# Antibody substitutions against a Terriglobia excisionase-family protein

The target is an excisionase-family DNA binding domain protein from Terriglobia.

Target sequence, possibly a single domain: MLYQESNELVSNRGIVRRLLNVGETALYLGVKVDTVYKWSRMGVLSKVKLGGALRFDVNVLDRFIEQHSTKTIDY

Starting antibody Fv, with heavy and light chains each numbered sequentially: VH: QVQLVQSGAEVKKPGASVKVSCKAFGYTFTDSSIHWVRQAPGQGLEWVGWIDPNDGDTNYAQKFQGRVTMTRDTSISTAYMELSRLRSDDTAVYYCARFDLSPGDDIFFAYWGQGTMVTVSS VL: DIQMTQSPSSVSASVGDRVTIACRASQSISNELNWYQQRPGKAPQLLIYAADKLESGVPSRFSGSGSGTDFTLTINSLQPEDFATYYCQQYFDASITFGGGTKLEIK

Structure prediction before any mutation:
């Protein structure tokens, strides 16, 4: 169990956004938590701030993975 | 394929403002931030800041705080950089750029616009 | 901000020469340093990332080395297309900085 139950509101067929916290994002991408923070600070990966908390849209993460799937990514 | 296309050259007087555009192609515009980097004639590269097109959040280099404003229009996949109270030493080519990454989470500017020459003269 | 100091600021060399360009950071940046090549009138292009990793499609005559504060770009056996300006760039800190550049001119 590598991440919490998502904040699902509506499915990808509508306006539902599944948001991951930083820890869940790190596991989802196979990178360190510090890398996720750094990528957010450096403007690499788009984020959502929810009540001041940093969140990441799974659809964005899926496209990010797809865009970089031809590169070697170690977990 | 990722492509960044910028607006054309601008000539401005000291004290004016300039707004440069950068239209993104070949990826989902709201997935990654757009950076701005400038280069005065015969000089090196200088980072200005970035905008996250998803929520409009920005991060500016300290040197430009108070004079630069970055915005975007997600409906046309376009980022903007506006620099106010122009001085002659703001004369430069202004690039928009986007990071890419390598295995092992390293990052670099892989995609650059063609550059926009901004000339500030009396 | 992390200052990046490049030396020399310019160098004259001939085709076939070996050239070494230095970059020094004002504090340790581990291996988080990129090298870019910029030809006149063009945007910069990545050569080396993570101090010593060659980007895809970059000729093997380019190499990078260093860690911490001192870094080197080496070009073995210069070719006519290598006459350009070279920049180092750190990505250790979110306040991104570039070196001042090294212009490589034909002798």
């Amino acid at each position: 169990m590598l991440y919490q139950e998502s904040n699902e509101l509506v499915s990808n067929r509508g306006i539902v956004r599944r948001l991951l916290n930083v820890g869940e994002t790190a596991l989802y991408l196979g990178v360190k938590v510090d890398t996720v923070y750094k990528w957010s600070r450096m403007g690499v990966l788009s984020k959502v701030k929810l009540g001041g908390a940093l969140r990441f849209d799974v659809n964005v993460l899926d496209r990010f993975i797809e865009q970089h799937s031809t590169k070697t990514i170690d977990y | 394929q990722v492509q960044l296309v910028q607006s054309g050259a601008e000539v401005k007087k000291p004290g004016a403002s300039v707004k440069v555009s950068c239209k993104a192609f070949g990826y989902t515009f709201t997935d990654s931030s757009i950076h701005w980097v400038r280069q005065a004639p015969g000089q090196g590269l200088e980072w200005v800041g970035w905008i996250d097109p998803n929520d409009g959040d920005t991060n500016y280099a300290q040197k430009f705080q108070g004079r630069v404003t970055m915005t975007r229009d997600t409906s046309i996949s376009t980022a903007y950089m506006e620099l106010s109270r122009l001085r002659s030493d703001d004369t430069a080519v202004y690039y928009c750029a986007r990071f890419d990454l390598s295995p092992g989470d390293d990052i670099f500017f892989a995609y650059w616009g063609q550059g926009t020459m901004v000339t500030v003269s009396s | 901000d992390i200052q990046m100091t490049q030396s020399p600021s310019s160098v004259s060399a001939s085709v076939g020469d070996r050239v070494t360009i230095a970059c020094r950071a004002s504090q340790s940046i581990s291996n988080e340093l990129n090298w870019y090549q910029q030809r006149p009138g063009k945007a910069p292009q990545l050569l080396i990332y993570a101090a010593d990793k060659l980007e895809s499609g970059v000729p093997s005559r380019f190499s990078g080395s260093g860690s911490g504060t001192d870094f080197t770009l080496t070009i073995n056996s210069l070719q006519p297309e290598d006459f350009a300006t070279y920049y180092c760039q750190q990505y250790f800190d979110a306040s991104i900085t570039f070196g001042g550049g090294t212009k490589l001119e034909i002798k």

All structures here are modelled, and the effects on binding are estimates that no experiment has tested.

## Round 1: Heavy D105T

Heavy D105, in CDR-H3, hydrogen-bonds to target T35 and rests against both T35 and W39. What happens when threonine takes its place?

Prediction: The modelled interaction gets much stronger, and this variant becomes the template, the design on which further substitutions are made. Threonine still touches both target residues, trading the bond to T35 for one from its own backbone to W39. An uncharged side chain with a methyl group probably suits the tryptophan's surface better than a carboxylate does.

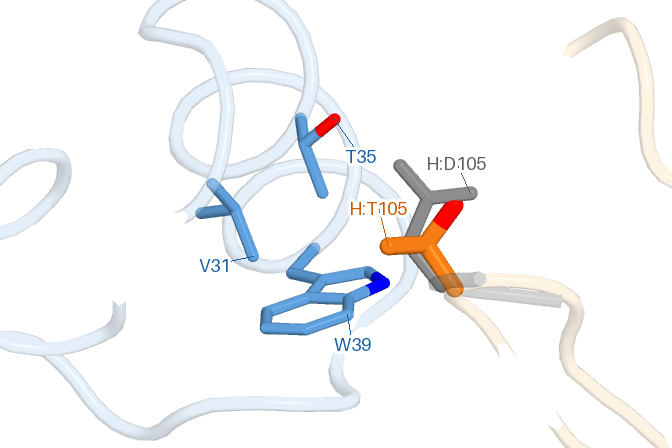
Heavy D105T beside target V31, T35 and W39, with the old side chain gray, the new one orange and target residues blue. Here and below, any dashes link polar atoms that lie close in one sampled model; the discussion ignores those that don't recur across predictions.

## Round 2: Heavy D100Y and light Y91I

Heavy D100 in CDR-H3 forms a hydrogen bond with target H68 and a salt bridge with K71. Light Y91 in CDR-L3 bonds through its backbone to target K38. How do tyrosine and isoleucine fare here?

Prediction: Predicted binding is weaker, so the template stays. Heavy Y100 leans on target K71 without the aspartate's polar links, while light I91 keeps its backbone bond and touches target M42. Either substitution could be responsible.

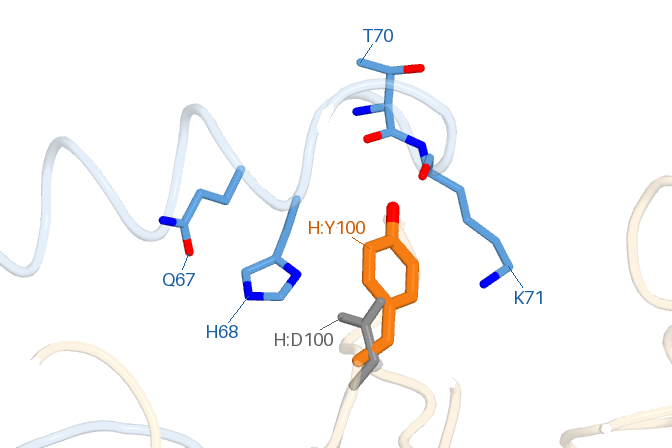
Heavy D100Y with target Q67, H68, T70 and K71.

## Round 3: Heavy D100K

What if heavy D100, the partner of target H68 and K71, has its charge reversed?

Prediction: The substitution is predicted to be harmless but no help, and it is not kept. Lysine only grazes target H68, while heavy R98 gains a hydrogen bond to target Q67. That bond may compensate, or the aspartate's contacts may contribute little.

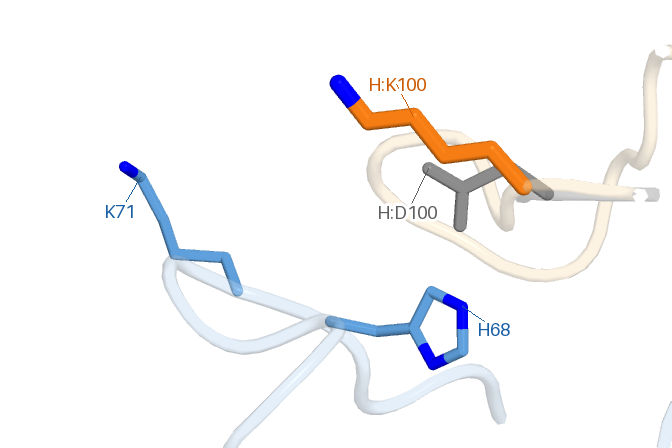
Heavy D100K near target H68 and K71.

## Round 4: Heavy I107V and light Y91L

Heavy I107 in CDR-H3 lies against target M42 and V44, and the light Y91 backbone bonds to target K38. What comes of making both side chains smaller?

Prediction: The modelled interface deteriorates sharply, and the pair is dropped. No reliable bound arrangement emerges, so there are no new contacts to read. Lost bulk around target M42 is a possible cause, but the two effects cannot be separated.

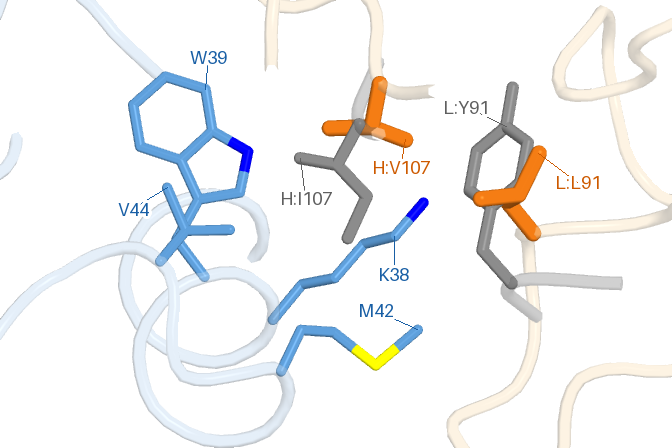
Heavy I107V and light Y91L with target K38, W39, M42 and V44.

## Round 5: Light Y91V

Light Y91 uses its backbone to bond to target K38. Does it matter if its side chain becomes valine?

Prediction: This is expected to reduce affinity greatly, and the template keeps tyrosine. Valine preserves the bond and touches target M42. Elsewhere, despite some new contacts, heavy T28 loses its hydrogen bond to target R63, and heavy D31 loses its bond to the target S46 backbone and its contact with V60. The aromatic ring may help position the surrounding loops, which would also fit rounds 2 and 4.

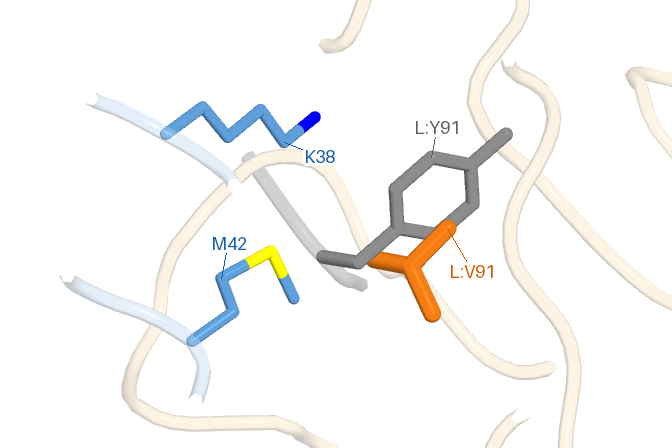
Light Y91V beside target K38 and M42.

## Round 6: Heavy S33D and light E32D

Heavy S33 in CDR-H1 sits against target G43, their backbones hydrogen-bonded. Light E32 in CDR-L1 makes a salt bridge with target K38. What does aspartate do at both sites?

Prediction: Predicted binding is far weaker, leaving the template unchanged. The antibody cannot be placed on the target with confidence. A carboxylate may be hard to bury against target G43, or the shorter light-chain acid may reach target K38 poorly.

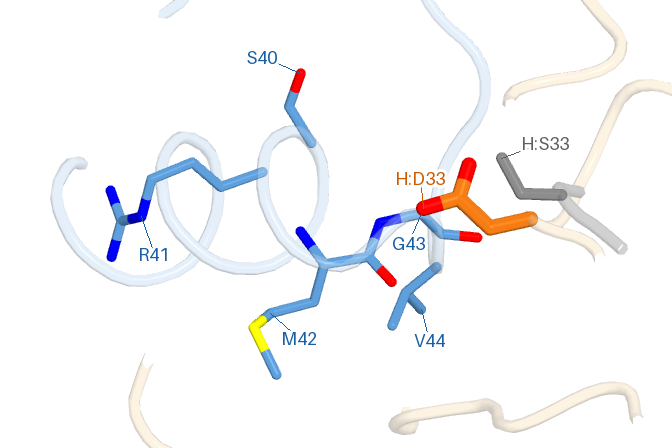
Heavy S33D overlaid on the template's pose, with target S40 through V44.

## Round 7: Heavy F99S

The ring of heavy F99, in CDR-H3, contacts target M42 and V44. How does a small, polar serine compare?

Prediction: The modelled interaction gets much weaker, so phenylalanine stays. There is no dependable complex to inspect, but serine probably leaves this hydrophobic patch poorly covered.

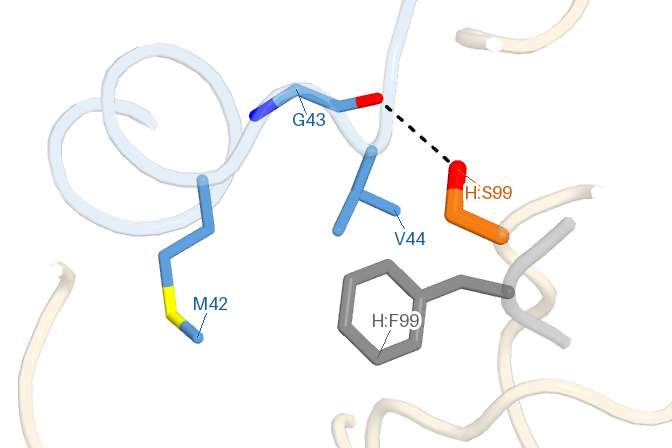
Heavy F99S with target M42, G43 and V44.

## Round 8: Heavy H35Y and light F92D

Heavy H35 in CDR-H1 hydrogen-bonds to the backbone of target M42, while light F92 in CDR-L3 just brushes target K38. What follows from tyrosine at the first site and aspartate at the second?

Prediction: Expected affinity is about the same, and neither substitution is carried forward. Heavy Y35 supplies the same hydrogen bond, and light D92 only skims target K38 and R41. Both positions appear to allow some variety, although opposing effects could be cancelling.

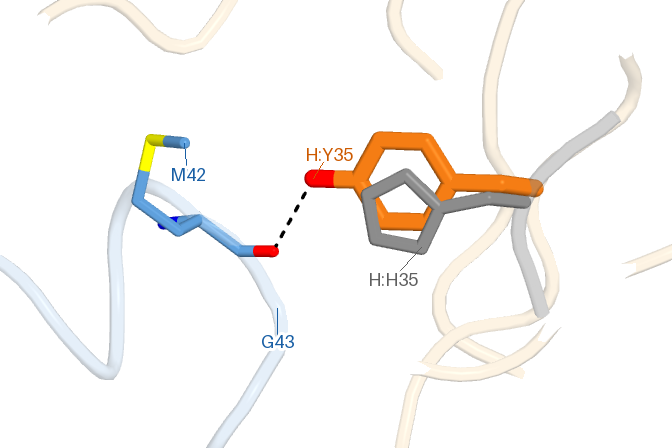
Heavy H35Y next to target M42 and G43.

## Round 9: Heavy T28N

Heavy T28 in CDR-H1 rests on target R63 and hydrogen-bonds to it. What is the effect of another polar residue, asparagine?

Prediction: The swap is predicted to be harmful and is set aside. Asparagine stays in contact with target R63 but loses the hydrogen bond. Threonine's hydroxyl likely sits at a more suitable distance and angle.

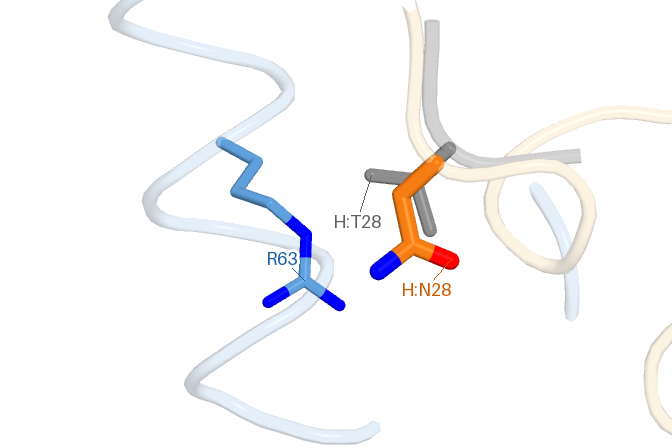
Heavy T28N with target R63.

## Round 10: Heavy S33A and heavy T105Y

Heavy S33 lies against target G43, bonded backbone to backbone. Heavy T105 touches target T35 and W39, with a backbone bond to the latter. What if the first shrinks to alanine and the second grows to tyrosine?

Prediction: The modelled interface improves, and both substitutions enter the template. Alanine retains serine's contacts, and tyrosine lies across target V31 and W39. Heavy L101 also reaches target V44 and the light F92 backbone bonds to target K38, though heavy S32 loses its bonds to target G43 and V44. Broader hydrophobic contact is a plausible reason, but neither substitution can take sole credit.

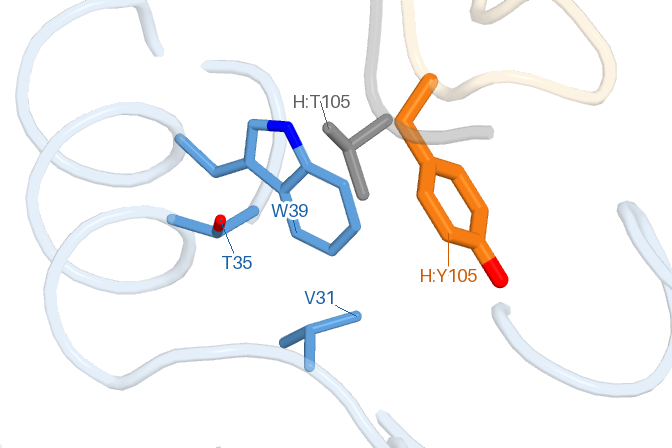
Heavy T105Y beside target V31, T35 and W39.

## Round 11: Heavy A33D and heavy I107L

Heavy A33 now adjoins target G43, and heavy I107 covers target M42 and V44. How does the design respond to aspartate and leucine, respectively?

Prediction: Together they are expected to reduce affinity severely, and the template stands. No credible binding geometry is found. As in round 6, aspartate beside target G43 is a suspect, yet both rounds carry another substitution, and leucine's different branching could also matter.

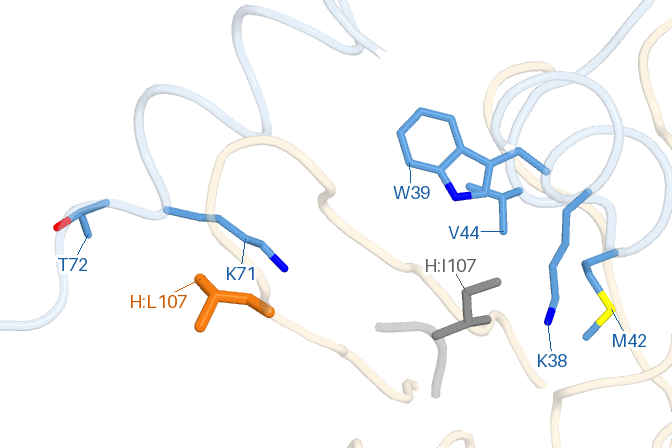
Heavy I107L superimposed on the template's pose, near target K38, W39, M42 and V44.

## Round 12: Heavy D55Q

Heavy D55 in CDR-H2 forms a salt bridge with target K47. What happens with the longer, neutral glutamine?

Prediction: Predicted binding is stronger, making this the new template. Glutamine gives up the salt bridge, settles against target V48 and hydrogen-bonds to the K49 backbone. Its reach and amide group seem to suit this target strand, and heavy D57 remains paired with target K47.

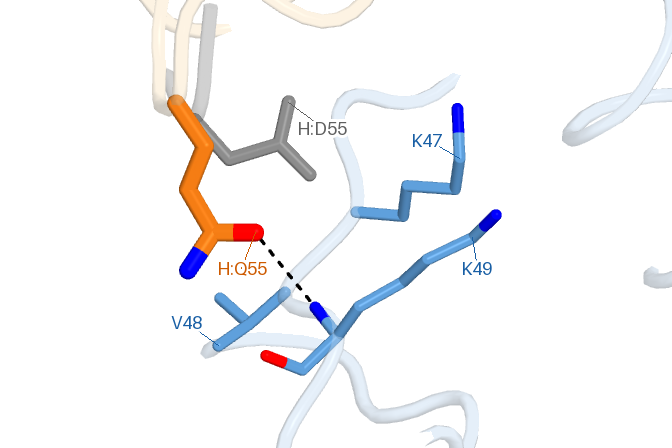
Heavy D55Q alongside target K47, V48 and K49.

## Round 13: Heavy I107E

In this template, heavy I107 touches target W39 as well as M42 and V44. How does glutamate fare among them?

Prediction: It is predicted to be very harmful and is not adopted. The antibody's placement becomes uncertain, probably because a charge would have to shed its water to sit among nonpolar side chains.

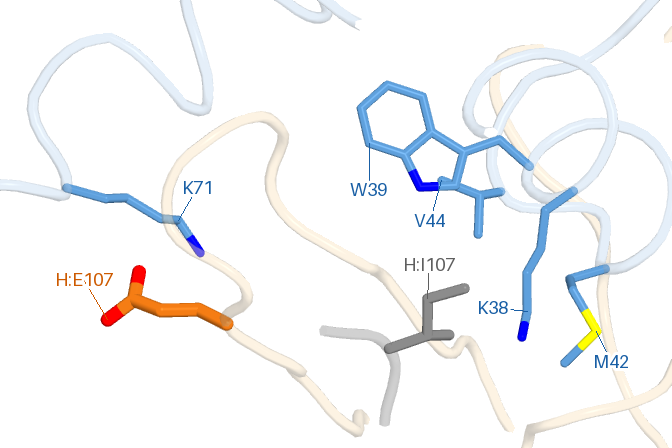
Heavy I107E laid over the template's pose, with target K38, W39, M42 and V44.

## Round 14: Heavy I107A

What about replacing heavy I107 with alanine, facing the same target W39, M42 and V44?

Prediction: The modelled interaction gets weaker, though less so than with glutamate, and isoleucine is retained. Alanine hardly reaches target M42 and V44 and no longer meets W39. The site appears to need enough bulk as well as nonpolar character.

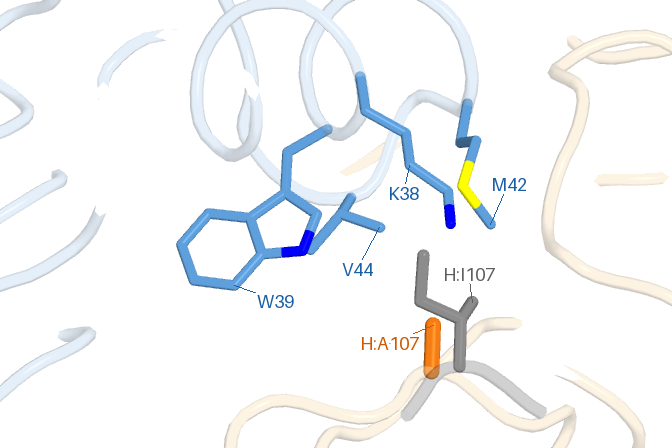
Heavy I107A with target K38, W39, M42 and V44.

## Round 15: Heavy D31W and heavy Y105W

Heavy D31 in CDR-H1 bonds backbone to backbone with target S46, touches V60 and forms a salt bridge with R63. Heavy Y105 lies on target V31 and W39. What does tryptophan bring to both positions?

Prediction: The modelled interface deteriorates greatly, and neither substitution is kept. Heavy W105 extends its contacts to target F64 and H68. Heavy W31, however, merely rests on target R63, and heavy T28 loses its hold on that arginine. Disruption around target S46 and R63 is the likelier cause, although neither tryptophan is tried alone.

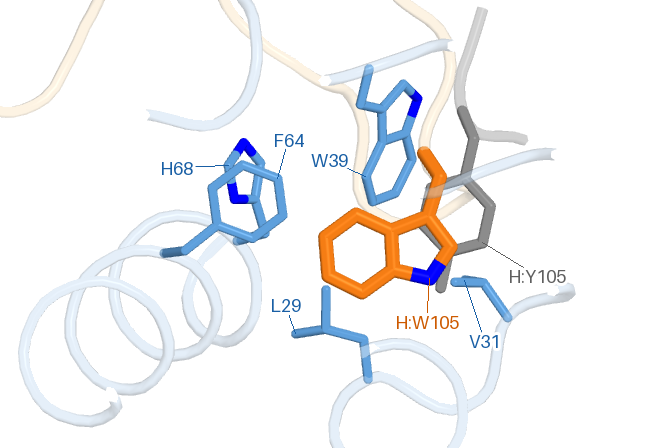
Heavy Y105W among target L29, V31, W39, F64 and H68.

## Round 16: Heavy D52S

Heavy D52 in CDR-H2 sits against target S46, hydrogen-bonding to it and to the K47 backbone. What changes with serine?

Prediction: Serine is expected to reduce affinity, so the template keeps aspartate. The bond to target S46 survives, but the close packing and the bond to K47 disappear. Serine is probably too short to serve both partners.

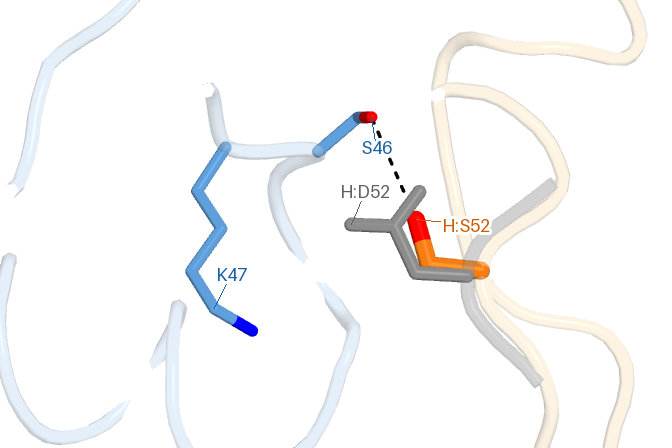
Heavy D52S beside target S46 and K47.

## What the target wants from a binder

The best design is the template from round 12, carrying heavy S33A, D55Q and D105Y. Its interface is modelled with confidence, and its predicted binding is much stronger than that of the starting antibody.

Final sequence: VH: QVQLVQSGAEVKKPGASVKVSCKAFGYTFTDSAIHWVRQAPGQGLEWVGWIDPNQGDTNYAQKFQGRVTMTRDTSISTAYMELSRLRSDDTAVYYCARFDLSPGYDIFFAYWGQGTMVTVSS VL: DIQMTQSPSSVSASVGDRVTIACRASQSISNELNWYQQRPGKAPQLLIYAADKLESGVPSRFSGSGSGTDFTLTINSLQPEDFATYYCQQYFDASITFGGGTKLEIK

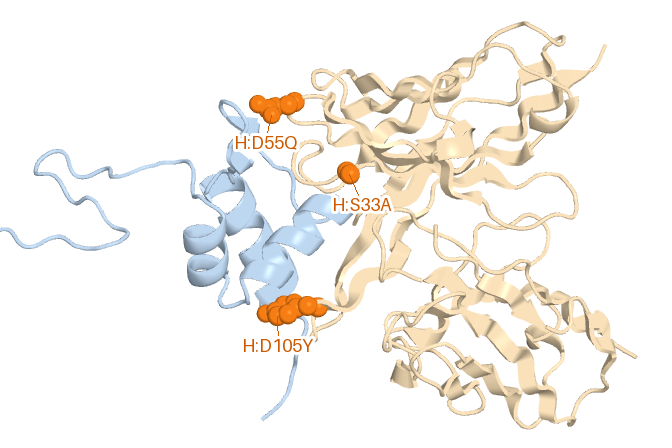
The whole final complex, with the target pale blue, the binder pale orange and side chains that differ from the start as orange spheres.

The predictions favor substantial hydrophobic side chains over target W39, M42 and V44, supplied here by heavy F99, I107 and the unvaried L101. Beside target W39, they favor an uncharged residue at heavy position 105, with tyrosine in the best design. They also prefer aromatic light Y91 and a small, neutral residue at heavy position 33, against target G43.

Around that core, the predictions favor polar groups with suitable reach: heavy T28 and probably D31 at target R63, heavy D52 at target S46 and K47, and heavy Q55 at the target K49 backbone. Salt bridges are not all needed, since those of heavy D55 and D100 can go without predicted loss.

The changes to avoid, on these predictions, are shrinking heavy F99, I107 or D52, putting an acid at heavy position 107, and giving light position 91 a branched aliphatic side chain. Aspartate at heavy position 33 and tryptophan at heavy position 31 also look risky, though that evidence comes only from paired substitutions.